# Shaping a minibinder against a transglycosylase SLT domain

Our target is a transglycosylase SLT domain-containing protein. The site we care about is a mostly helical surface, where tryptophan, leucine and methionine side chains lie between an asparagine-bearing loop and a charged stretch of helix.

Here is the target: MFIDLPIHDGLPTQPLSHQERCTAVNIAAQDKNVPRDYLNLLIISEGGKKGTAQQNANKSWDLGPAQVNTIHKKHIEKHYPDKTWRDVAYDTQLNINISADIFRGCLVHKTVNWNIWEAVGCYNSKTVKHKTNYLLRTMSVWDRIKKSPAESCRNYW

And here is our starting minibinder, 87 residues long: MKKPSSVSAEKFVSLFLKISSPSSYESVTDEDIKALEIIQSEYEAGDGDEPVQLLTDDPNDYVVLSADFMDYLFSKYKRYLEWKKNR

At the outset, the binder's first helix lays V13, F16 and L17 across the patch around target W117 and L135, while its S20 and S24 hydrogen-bond to target N115. Its fourth helix adds F69 and Y72. Every structure and binding effect we discuss is computed, not measured. Each variant is built on the best design so far, which we call the template.

## 1. S23→Y

With S23→Y, the predicted association with the target seems to deteriorate. This serine, in the binder's second helix, only grazes target V112, N113 and N115, and tyrosine brushes N113 alone. The larger ring apparently finds nothing to settle against, so we keep serine.

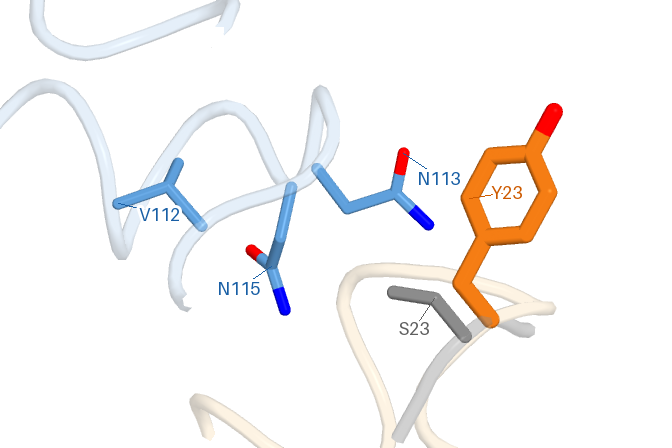
S23→Y beside target V112, N113 and N115, with the old side chain gray, the new one orange and target residues blue. The close-ups each come from a single predicted structure, whose polar contacts are dashed; the text follows the consensus of the predictions, so the two can differ.

## 2. S66→K

With S66→K in place, the target is predicted to be engaged less well than by the template. The loop serine hydrogen-bonds to target D143. You might expect lysine to suit that acid, but the variant cannot be placed reliably, so losing a short, well-aimed bond is only a possible explanation.

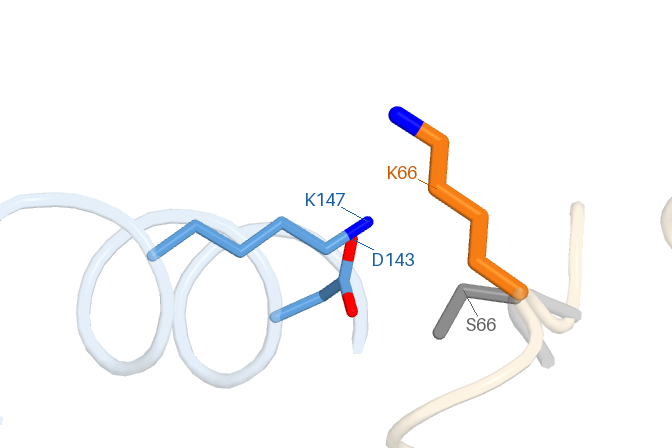
S66→K with target D143 and K147.

## 3. S21→Y and V63→I

Incorporating S21→Y and V63→I is expected to reduce affinity. At loop position 21, tyrosine keeps the contact with target N115 and adds W114. On the binder's second strand, isoleucine meets target L136 just as valine does. These contacts don't explain the decline, and we cannot blame either mutation separately.

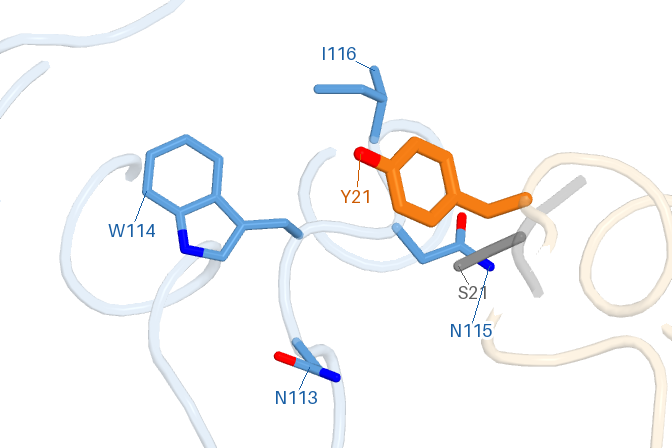
S21→Y with target N113, W114, N115 and I116.

## 4. V13→L and D68→R

With V13→L and D68→R, the modelled association seems to hold. In the first helix, leucine keeps target T132 and L135 but loses L136. In the fourth, arginine replaces a like-charge encounter with target D143 by a salt bridge, and reaches target W142, K146 and K147. Perhaps a gain and a loss cancel. The template stays as it is.

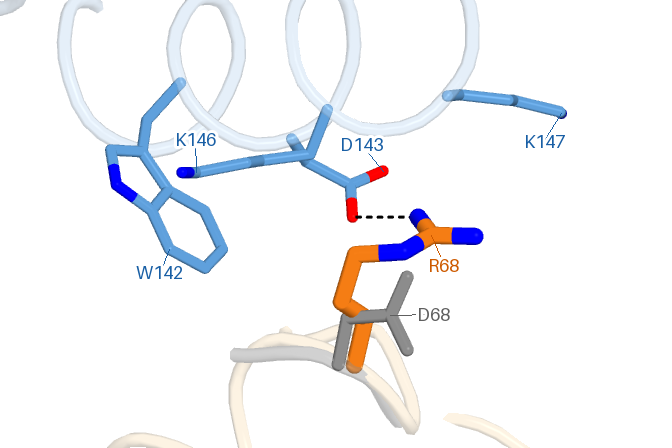
D68→R with target W142, D143, K146 and K147.

## 5. S21→N

With S21→N in place, predicted engagement falls below the template's. Asparagine rests against target N115 as serine does, but nearby, binder S24 loses its hydrogen bond to that residue. A larger side chain in this loop may disturb the polar arrangement around it.

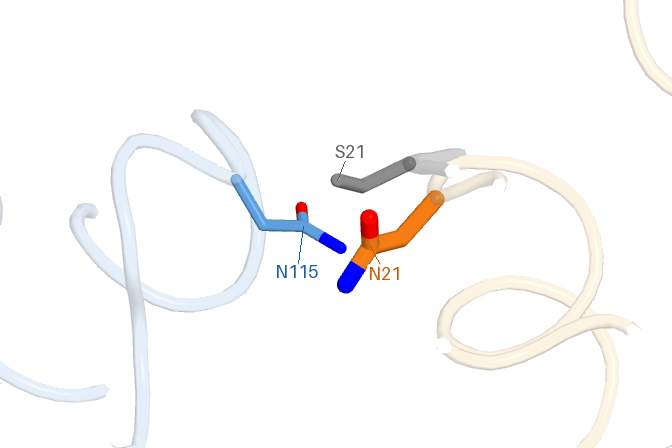
S21→N next to target N115.

## 6. L17→K

Incorporating L17→K is predicted to reduce affinity sharply. This first-helix leucine nestles against target W117, E118 and L135, while a backbone hydrogen bond links it to target N115. With lysine, no trustworthy arrangement of the complex emerges. Presumably a charge is costly in this largely nonpolar spot, even with a glutamate nearby.

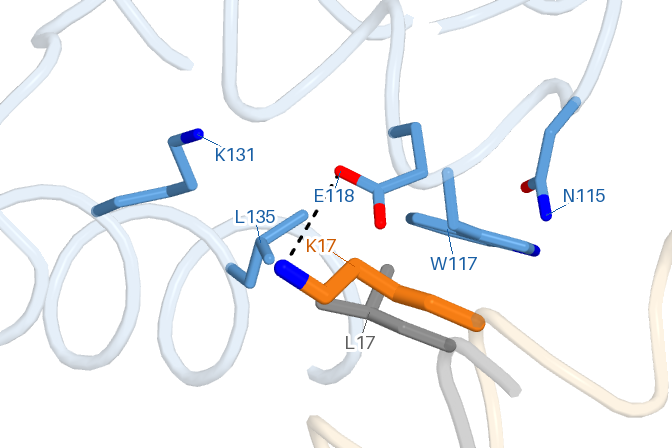
L17→K among target N115, W117, E118, K131 and L135.

## 7. D68→S

With D68→S, the computed association seems to improve. Aspartate in the binder's fourth helix holds a negative charge close to target D143, whereas serine is neutral and hydrogen-bonds to it. Trading repulsion for attraction is the likely benefit, and we carry S68 forward in a new template.

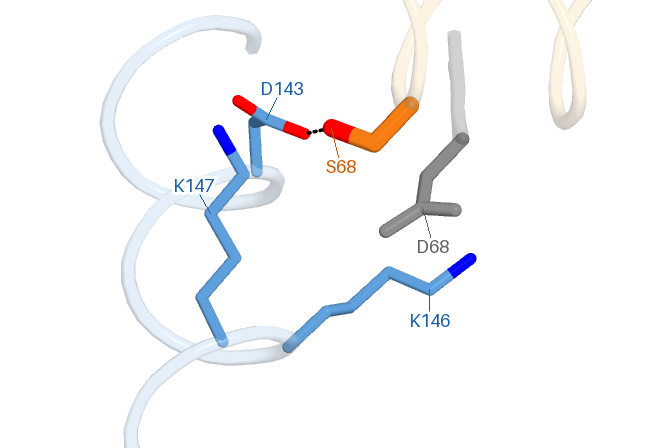
D68→S with target D143, K146 and K147.

## 8. D49→K and S75→D

With D49→K and S75→D in place, the target is predicted to be engaged better than by the template. Binder position 49 lies in a loop and 75 in the fourth helix, and neither touches the target consistently, before or after. The contacts offer no explanation, and neither mutation can be credited alone. Both join the template.

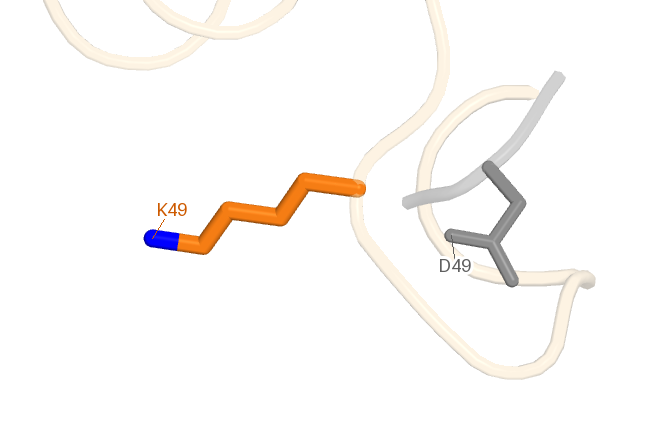
D49→K, with the old binder laid onto the new pose and no target residue near enough to draw.

## 9. Y72→M

Incorporating Y72→M is expected to cost a great deal of affinity. In our current template, this fourth-helix tyrosine hydrogen-bonds to target Y38 and W117. Methionine still touches W117 but makes neither bond, and binder S20 also loses its bond to target N115. The site seems to need tyrosine's rigid ring and hydroxyl, so Y72 stays.

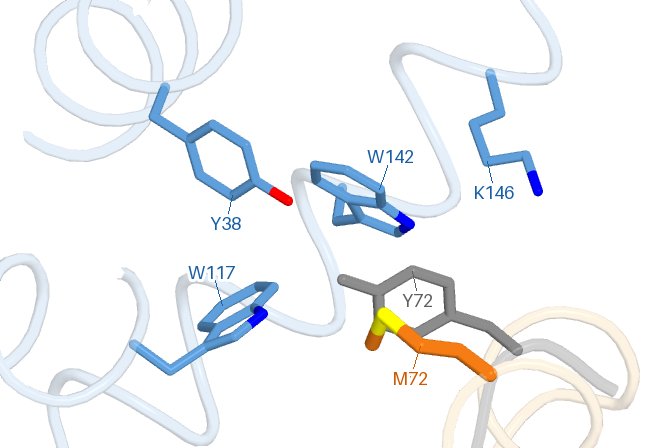
Y72→M with target Y38, W117, W142 and K146.

## 10. L17→M

With L17→M, the predicted association seems to deteriorate severely. Methionine preserves leucine's contacts with target W117, E118 and L135, along with the backbone bond to N115, yet binder S20 no longer bonds to that asparagine. Taken with the lysine result, this suggests that leucine's branched shape matters as well as its nonpolar character.

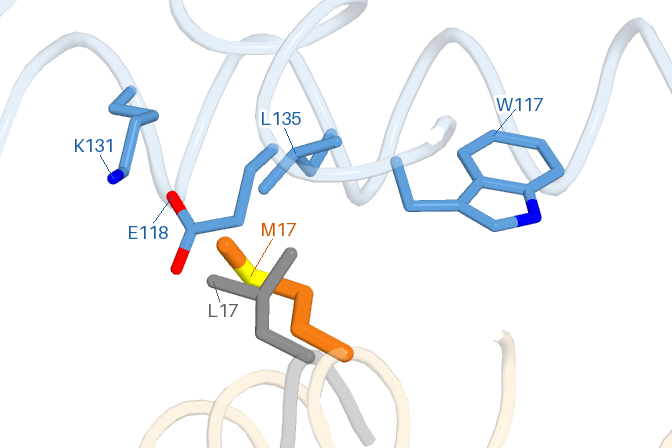
L17→M among target W117, E118, K131 and L135.

## 11. V13→R

With V13→R in place, modelled engagement is far poorer than the template's. Valine sits in the first helix against target T132, L135 and L136. The arginine variant has no dependable placement, so we can only infer that a long, charged side chain fits badly on this mostly nonpolar patch.

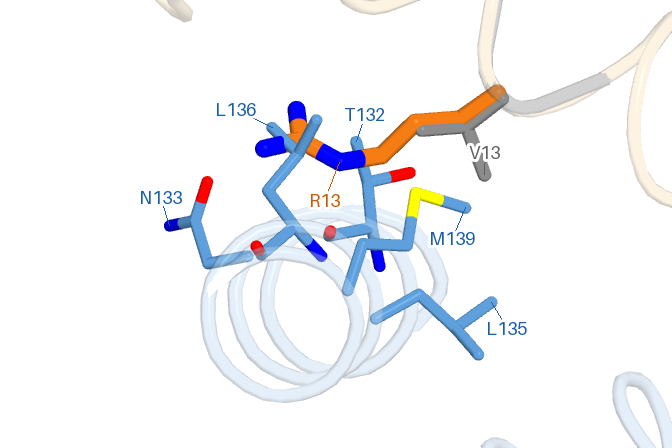
V13→R, laid onto the earlier design's pose, with target T132, N133, L135, L136 and M139.

## 12. L65→I

Incorporating L65→I is predicted to boost affinity. Leucine, on the binder's second strand, makes no lasting contact with the target, while isoleucine just skims target L136. Notice also that binder F69 now reaches target W117. Moving the side chain's branch may help its neighbors settle, and I65 enters the template.

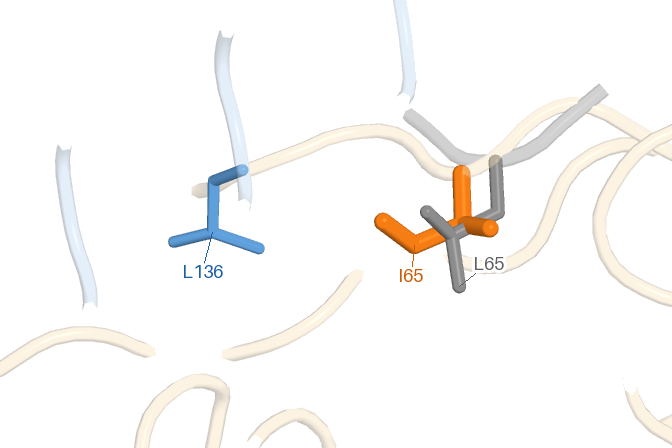
L65→I near target L136.

## 13. V13→L

With V13→L on its own, the computed association seems to deteriorate greatly. Leucine retains target T132 and L136 but exchanges L135 for M139, so even one extra carbon may spoil the fit. Looking back, D68→R may have offset this cost in variant 4, although that template was different.

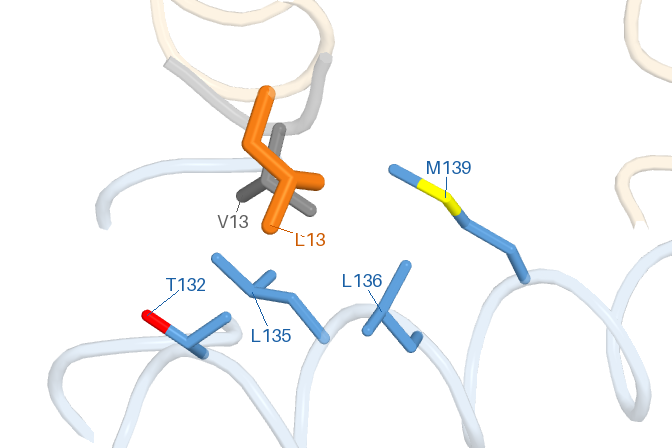
V13→L with target T132, L135, L136 and M139.

## 14. F69→Y

With F69→Y in place, the target is predicted to be engaged much less well than by the template. From the fourth helix, phenylalanine touches target W117, M139 and W142, but tyrosine keeps only M139. Binder Y72 also loses its bond to target Y38 and its contact with W142. The added hydroxyl probably unsettles this whole aromatic cluster.

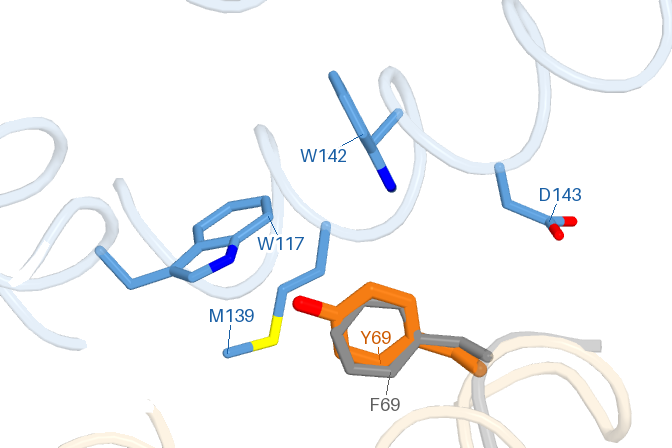
F69→Y with target W117, M139, W142 and D143.

## 15. V13→R and S68→K

Incorporating V13→R and S68→K is expected to lower affinity, and the binder now sits differently on the target. Binder position 13 leaves target T132, L135 and L136 to hydrogen-bond with the backbone of R154 and lean on W157. Position 68 gives up its bond to target D143 and meets target T23, I27 and Q93. These new contacts apparently don't make up for the old ones, and we keep the template.

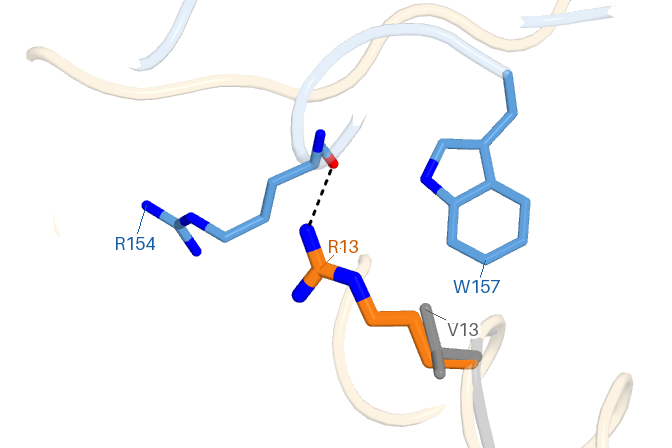
V13→R with target R154 and W157, the old binder laid onto the new pose.

## 16. F16→H

With F16→H, the modelled association seems to weaken drastically. Phenylalanine in the first helix spans target W117 and M139, while histidine reaches only W117. Binder Y72 also loses its bond to target Y38 and its packing against W117. A smaller, more polar ring seems unable to support the same cluster.

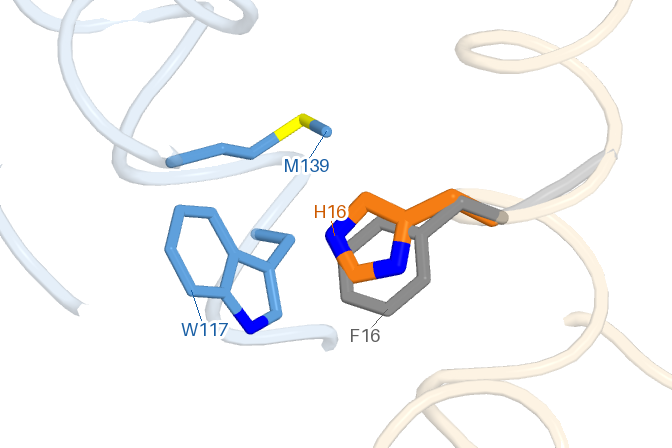
F16→H with target W117 and M139.

## 17. S6→K

Incorporating S6→K is predicted to leave affinity about where it is. Neither serine nor lysine in this binder loop stays in touch with the target, which fits the lack of an effect. The template keeps its serine.

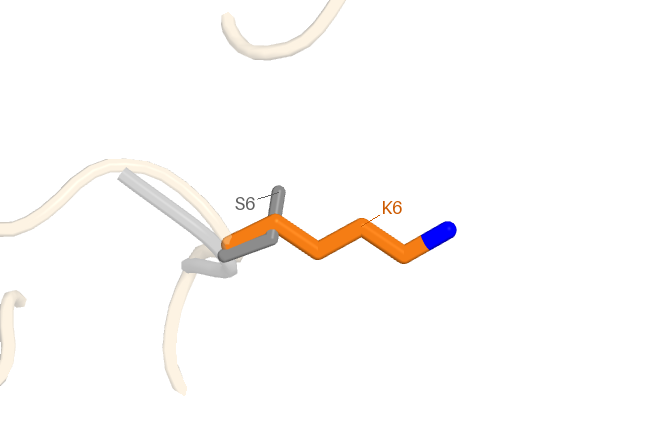
S6→K, with no target residue close enough to draw.

## What this target wants from a binder

Our best design carries D49→K, L65→I, D68→S and S75→D. It is predicted to bind far better than the starting design, and its interface is modelled with confidence.

Here is its sequence: MKKPSSVSAEKFVSLFLKISSPSSYESVTDEDIKALEIIQSEYEAGDGKEPVQLLTDDPNDYVVISASFMDYLFDKYKRYLEWKKNR

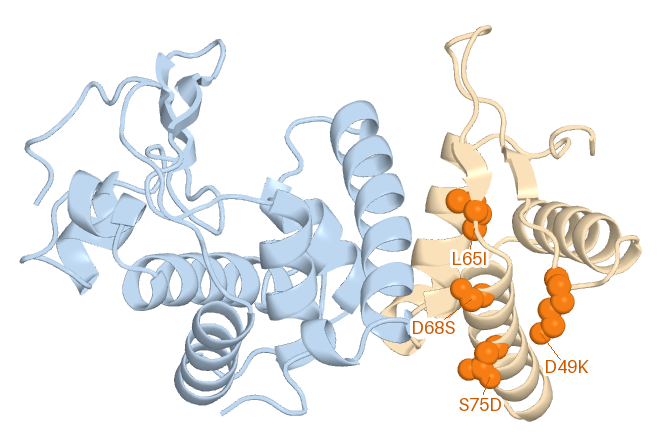
The whole final complex, with the target pale blue, the binder pale orange and side chains that differ from the start as orange spheres.

So what do the predictions favor? At the center, they favor a closely fitted nonpolar surface over target W117, L135, L136, M139 and W142. On the binder, that means a compact valine at 13, leucine at 17, phenylalanines at 16 and 69, and a tyrosine at 72 that bonds to target Y38 and W117. Binder F12, V63 and I65 line this core.

Around it, they favor small polar side chains. Binder S20 and S24 bond to target N115, with S21 alongside, and binder S23 bonds to the backbone of target N113. Binder S66 and S68 both bond to target D143, and binder D57 forms a salt bridge with target K129, though no variant tests that pairing.

They argue against placing an acid beside target D143, enlarging the binder's serines at 21, 23 or 66, or putting a charge into the core. Even conservative mutations at binder positions 13, 17 and 69 carry a heavy predicted cost. In this series, the predicted gains come from keeping that core intact and adjusting residues at its edge or beyond.